Designing a minibinder for an Fe-S metabolism associated protein

A surface that mixes greasy and charged side chains poses a chemical problem: a binder must shield the hydrocarbon from water while leaving polar groups either solvated or paired. The site considered here, on an Fe-S metabolism associated domain-containing protein from Chloroflexota, was such a mixture, spread over helices and loops.

The target sequence was: MSSYPPKLTELIEDFQSITDRTERAEALIEIADRFPGVRVPGHIAQKPYPEENHVTFCESDAYVWAIDNPDGTVKFYFDVLNPQGLSAMAMSVVLDEAYSNQPLDYAAALDTELVFKLFGREISMGKGQGLMGIVAMVRDAAQKRLRKPE

The starting design was a 64-residue minibinder: LERLIAIFEERARQLPEEFVDFAISVAREMGGFDEKIAKRVQEIAEKNGIPFDYEEFKRILESQ

A model of the two together, with the target as the first chain:
Amino acid sequence: MSSYPPKLTELIEDFQSITDRTERAEALIEIADRFPGVRVPGHIAQKPYPEENHVTFCESDAYVWAIDNPDGTVKFYFDVLNPQGLSAMAMSVVLDEAYSNQPLDYAAALDTELVFKLFGREISMGKGQGLMGIVAMVRDAAQKRLRKPE
Amino acid sequence: LERLIAIFEERARQLPEEFVDFAISVAREMGGFDEKIAKRVQEIAEKNGIPFDYEEFKRILESQ
């Protein structure tokens, strides 16, 4: 049974302790403000982006890239094309900060339940489905790499 | 609340063309349209010369 990386465990505990919607929004904004640091660089991809990187069923029009590092870990990059995609931007930052350049076992063990642990179970079905898609693409990229022969 | 208003003020100042979309996305995270928040957003937009349609803002947030 895999556990979340320590950074993400801390974040989940912090978010679960916040009961006020305004305070939760402030915390999400702070995370999403770091989104430019995880946006896919132009030398890796330029618009229009390949469909293989597109998160299906995501209202925020999100994209995920997984780039192999020489040491066998992965660096994740993202883009979110909907200018109102605050939660998708925040999820992208969380996934990069917790899982990029870390042992792949962490990302391979991701469960889309993470969405509810961070955003609560009150999120709309459409937003929840899109966020789960972002998480699933990160998980799938890691699982695919772990199944590769040495 | 006061921190959120400060965040709106900073965003309107630094990124005026993105401000209304930002305000919509924040309002959705807070559960939708709230008259108190919307009036503060309107005041901030006017102060910064940002076109703001209060009724359209309300309509967007009240529709899914």

All structures were predicted, and every binding outcome was computed from their interfaces rather than measured.

Round 1 changed Met30 to Glu in the binder's second helix. The methionine had rested against target Thr22 and Ala25, with a backbone hydrogen bond to target Arg21. The variant ranked worse than the start, which remained the working design. It could not be placed on the target with confidence, so the idea that a carboxylate suited this spot less than a nonpolar chain was only an inference.

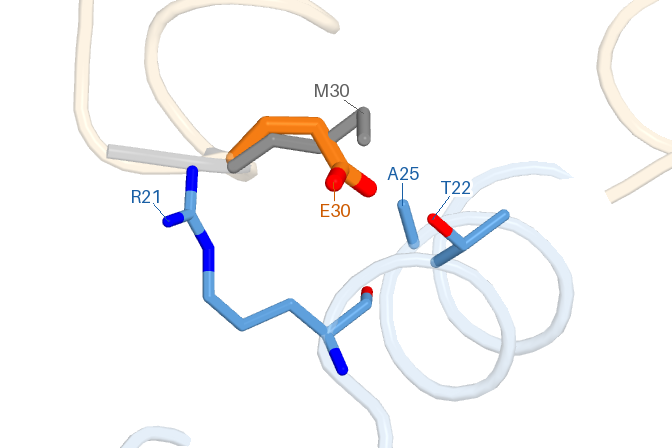
Met30 to Glu is shown with the old side chain in gray, the new one in orange, and target Arg21, Thr22 and Ala25 in blue. The close-ups each come from a single predicted structure, whose polar contacts are dashed; some don't hold up in repeat predictions, and the text doesn't count them.

Round 2 shortened the neighbouring binder residue, Glu29 to Asp. The glutamate had lain against target Leu28 and formed a salt bridge with target Lys127. The edit was predicted to be tolerated, ranking about the same, and was not kept. Aspartate still touched Leu28 but paired with target Arg24, so one salt bridge probably stood in for the other.

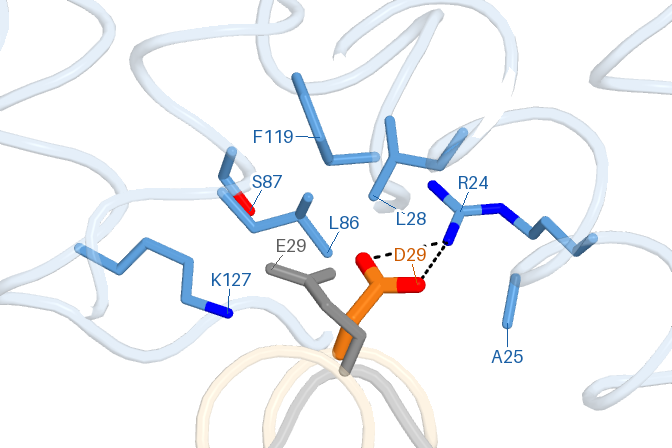
Glu29 to Asp is shown with target residues including Arg24, Leu28 and Lys127.

Round 3 changed binder Met30 to Gln, again at the contact with target Arg21, Thr22 and Ala25. The result was a poorer predicted binder, and methionine stayed. Glutamine kept the backbone bond to Arg21 and hydrogen-bonded to Thr22, but lost the packing against Thr22 and Ala25. Since glutamine is neutral, polarity even without charge appeared to be a liability here.

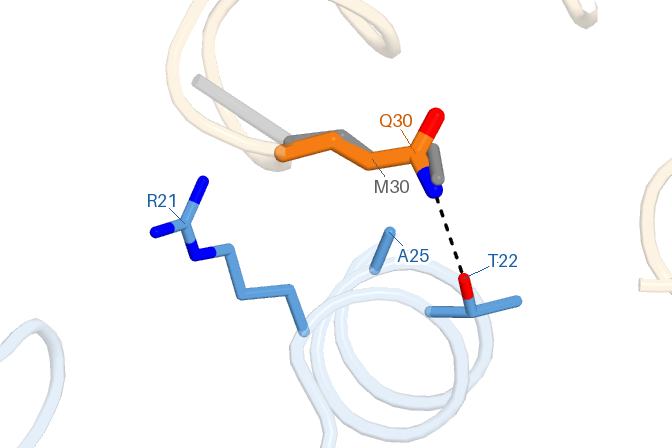
Met30 to Gln is shown with target Arg21, Thr22 and Ala25.

Round 4 changed binder Glu29 to Met, replacing the side chain that touched target Leu28 and paired with target Lys127. This brought a predicted gain and became the working design. The salt bridge was gone, but methionine nestled against target Leu28, Leu86 and Ser87. Binder Phe22 and Ser25 also came to touch Leu86, and Ser25 hydrogen-bonded to the backbone of target Gln84. A broader hydrophobic contact probably outweighed the ion pair, which often contributes little when exposed to water.

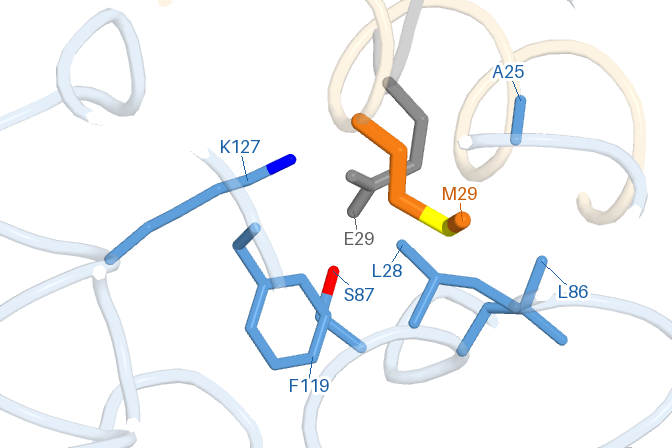
Glu29 to Met is shown with target residues including Leu28, Leu86, Ser87 and Lys127.

Round 5 changed Phe22 to His in the binder's second helix, where the phenyl ring had covered target Ile29 and Leu86. The variant was predicted to bind worse and was dropped. Histidine only grazed those two residues, suggesting that a smaller, more polar ring was a poorer partner for their aliphatic side chains.

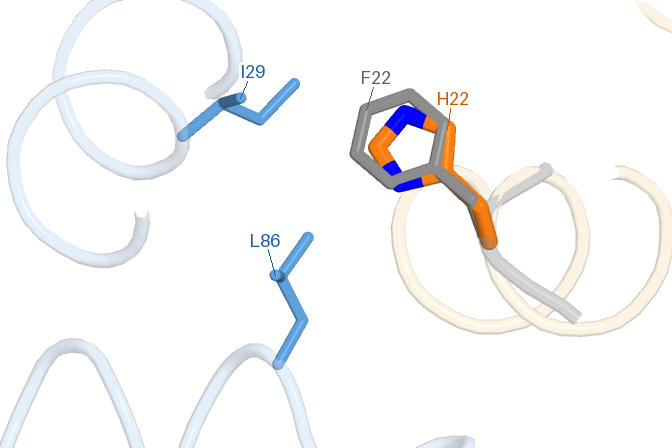
Phe22 to His is shown with target Ile29 and Leu86.

Round 6 repeated binder Met30 to Glu, now with Met29 alongside. In this setting Met30 had leaned on target Arg21, Thr22 and Ala25 and made its backbone bond to Arg21. The edit gave a predicted loss and was discarded. Glutamate retained that bond and the Ala25 contact and hydrogen-bonded to Thr22, but no longer packed against Arg21 or Thr22. A salt bridge from binder Asp34 to target Arg21 also vanished. As with glutamine, a new hydrogen bond seemed not to repay the lost packing.

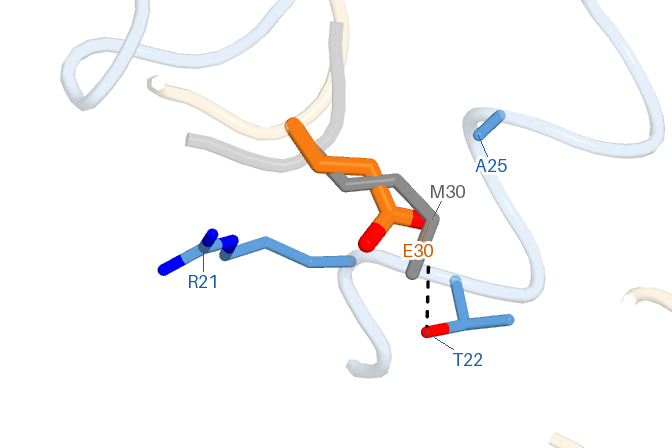
Met30 to Glu is shown with target Arg21, Thr22 and Ala25.

Round 7 changed Gln42 to Lys in the binder's third helix, at a position without lasting target contact. The ranking was essentially unchanged, and the working design stood. Lysine made no lasting contact either. Binder Arg28 no longer sat near the like charge of target Lys127, but this brought no evident benefit.

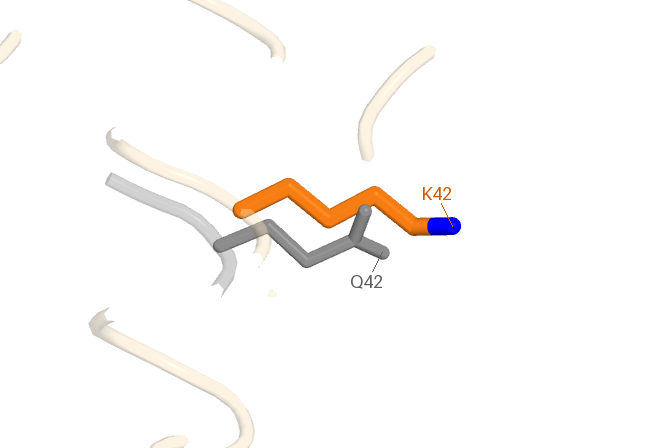
Gln42 to Lys is shown, with no target residue near enough to draw.

Round 8 changed Val26 to Leu in the binder's second helix, where valine had sat against target Ile29. A large predicted loss followed, and valine was retained. Leucine merely brushed target Ile29 and Leu86. Binder Phe22 lost Ile29, and binder Asp21 lost its packing and hydrogen bond with target Gln84. New contacts, from binder Glu18 to target Gln84 and binder Met29 to target Phe119, did not compensate. The longer, differently branched side chain probably failed to fit and shifted the helix on the target.

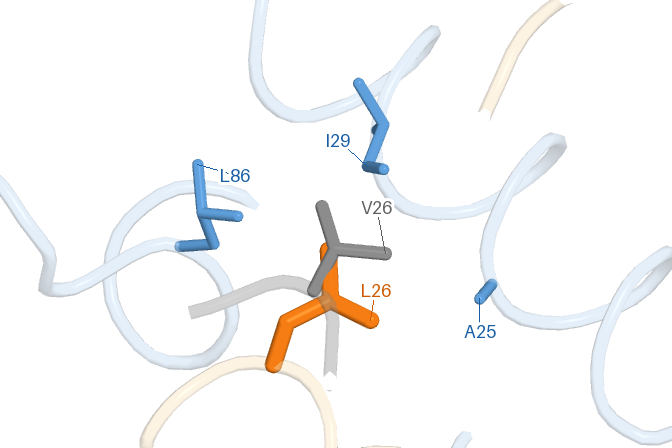
Val26 to Leu is shown with target Ala25, Ile29 and Leu86.

Round 9 changed Leu4 to Tyr in the binder's first helix. Leucine had packed against target Thr22 and Glu26, with a backbone hydrogen bond to the latter. The variant ranked far worse and was set aside. No reliable bound arrangement emerged, but the bulky phenol may have been too large for the space.

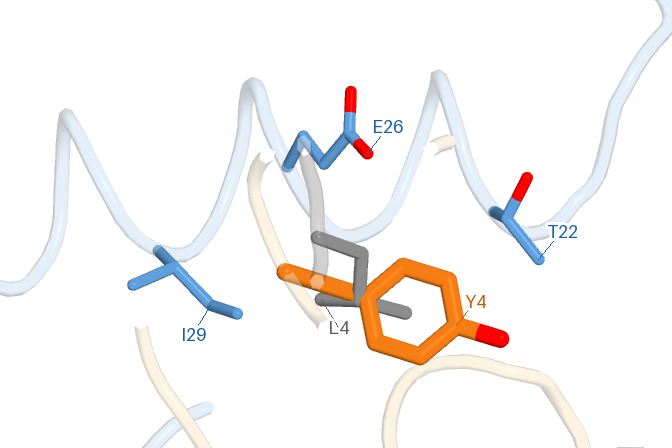
Leu4 to Tyr is shown with target Thr22, Glu26 and Ile29.

Round 10 changed Gln64 to Arg at the binder's C terminus, which had only skimmed target Ser124. The edit was predicted to be damaging and was not adopted. Arginine made glancing contacts with target Glu59, Ser124 and Met125, which did not explain the loss.

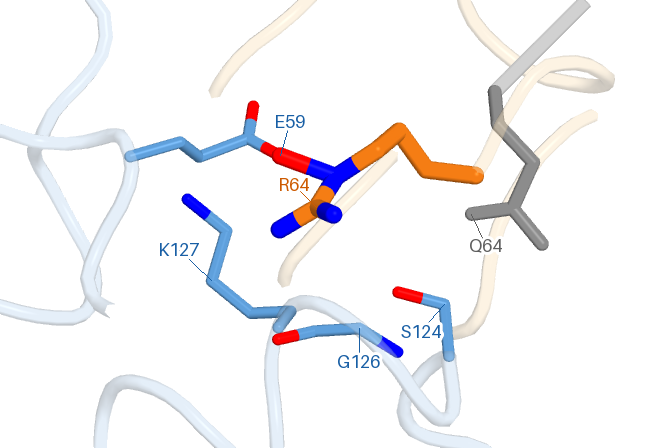
Gln64 to Arg is shown with target Glu59, Ser124, Gly126 and Lys127.

Round 11 changed Ala38 to Gly in the binder's third helix, where alanine had no persistent target contact. Predicted binding stayed about level, and the edit was not carried forward. Glycine likewise had no steady partner, so the position probably mattered little to the interface.

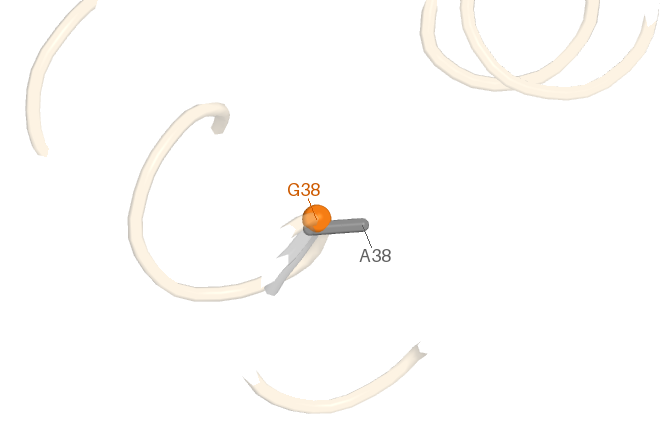
Ala38 to Gly is shown, with no target residue near enough to draw.

Round 12 changed binder Phe22 to Val, replacing the ring that lay over target Ile29 and Leu86. This was a far poorer predicted binder, so phenylalanine stayed. Valine touched target Gln84 instead. Binder Glu18 gained a hydrogen bond to Gln84 as binder Asp21 lost its own, and binder Ile24 and Ser25 stopped packing there. Together with the histidine result, this suggested that position 22 needed both nonpolar character and reach.

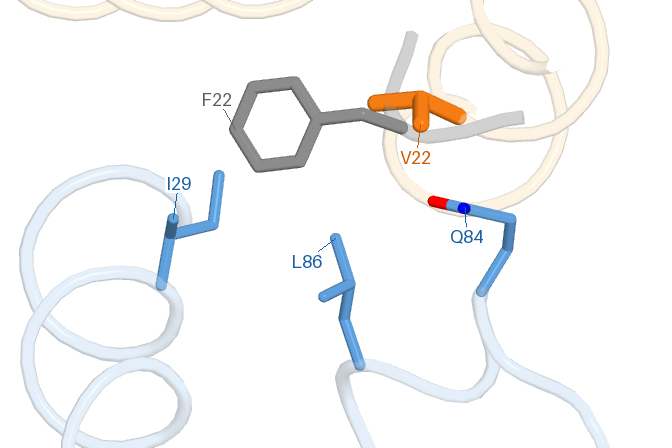
Phe22 to Val is shown with target Ile29, Gln84 and Leu86.

Round 13 changed binder Leu4 to Gly, removing the side chain that met target Thr22 and Glu26. The variant was predicted to bind far worse and was dropped. Its placement on the target was uncertain. Glycine presumably left a gap and may have loosened the helix. Alongside tyrosine, it pointed to a need for a side chain of about leucine's size.

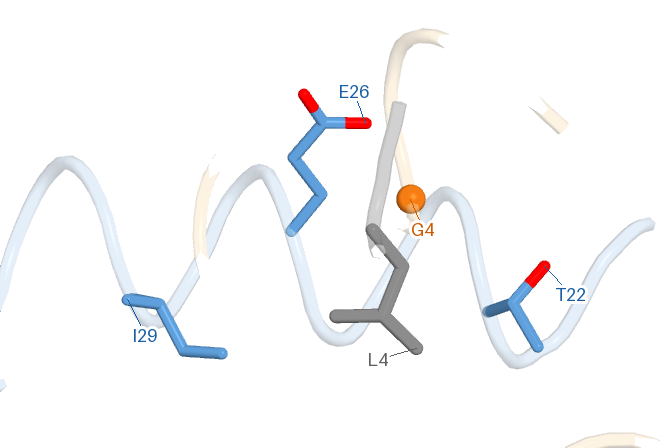
Leu4 to Gly is shown with target Thr22, Glu26 and Ile29.

Round 14 changed Leu1 to Met at the binder's N terminus, where leucine had lightly brushed target Thr22 and Glu26. The variant ranked better and became the working design. Methionine touched the same residues just as lightly, so the contacts offered no explanation.

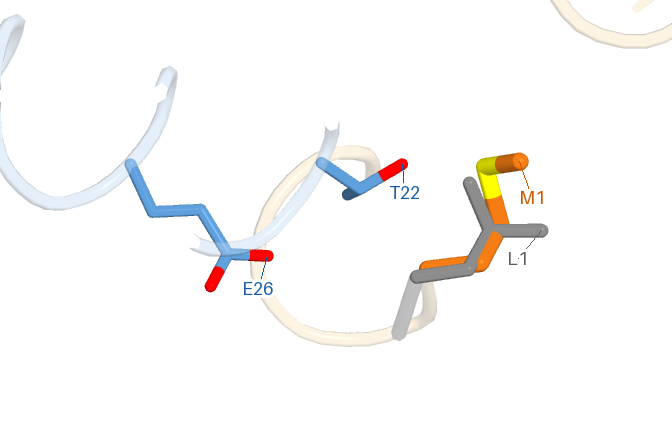
Leu1 to Met is shown with target Thr22 and Glu26.

Round 15 changed Ser25 to Gly in the binder's second helix. Serine had contacted target Gln84 and Leu86 and hydrogen-bonded to the Gln84 backbone. The edit was predicted to be advantageous and joined the working design. Glycine made only faint contact with either residue. Removing the side chain may have eased the fit against the target or avoided burying a hydroxyl, though the contacts alone did not account for the gain.

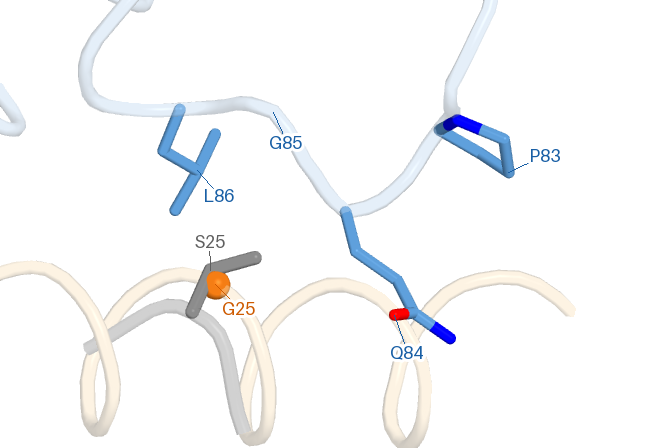
Ser25 to Gly is shown with target Pro83, Gln84, Gly85 and Leu86.

Round 16 changed Asp34 to Thr in a binder loop, where aspartate had formed a salt bridge with target Arg21. The variant ranked worse, and aspartate was kept. Threonine found no stable target contact, so losing the charge pair was the likely cost.

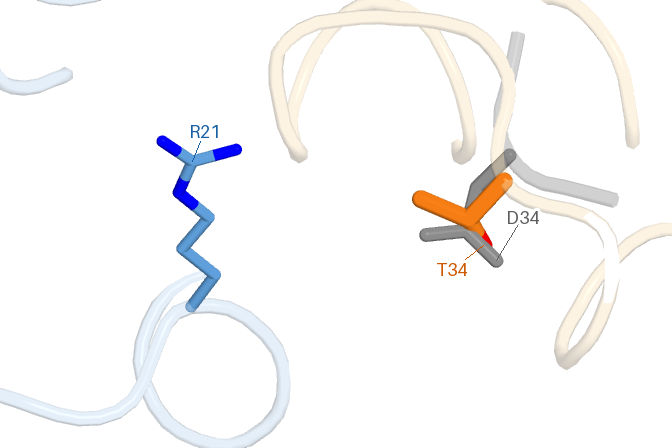
Asp34 to Thr is shown with target Arg21.

The best design overall carried Leu1 to Met, Ser25 to Gly and Glu29 to Met. It ranked far better than the start, and its interface was predicted with confidence.

Its sequence was: MERLIAIFEERARQLPEEFVDFAIGVARMMGGFDEKIAKRVQEIAEKNGIPFDYEEFKRILESQ

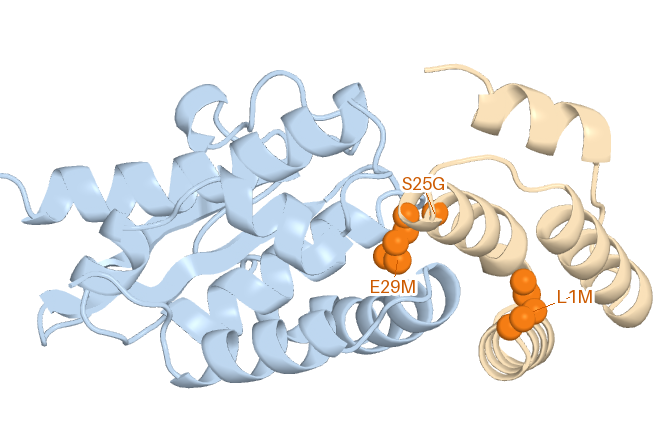
The final complex is shown with the target in pale blue, the binder in pale orange, and side chains that differ from the start as orange spheres.

The predictions favored a nonpolar face on the binder's second helix, laid over target Ala25, Leu28, Ile29 and Leu86. That meant a large hydrophobic ring at binder position 22, a compact valine at 26, and flexible methionines at 29 and 30, with glycine preferred to serine at 25. They also favored leucine at binder position 4, an acid at 34 facing target Arg21 and, for unclear reasons, methionine at 1. Around this core, binder Arg3 and Arg11 paired with target Glu30 and Asp33, and binder Asp21 and Arg28 hydrogen-bonded to target Gln84, although none of these was edited. The binder changes to avoid, by these predictions, were polar side chains at 30, smaller ones at 22, extra bulk at 26, a large change of size at 4, loss of the charge at 34, and arginine at 64.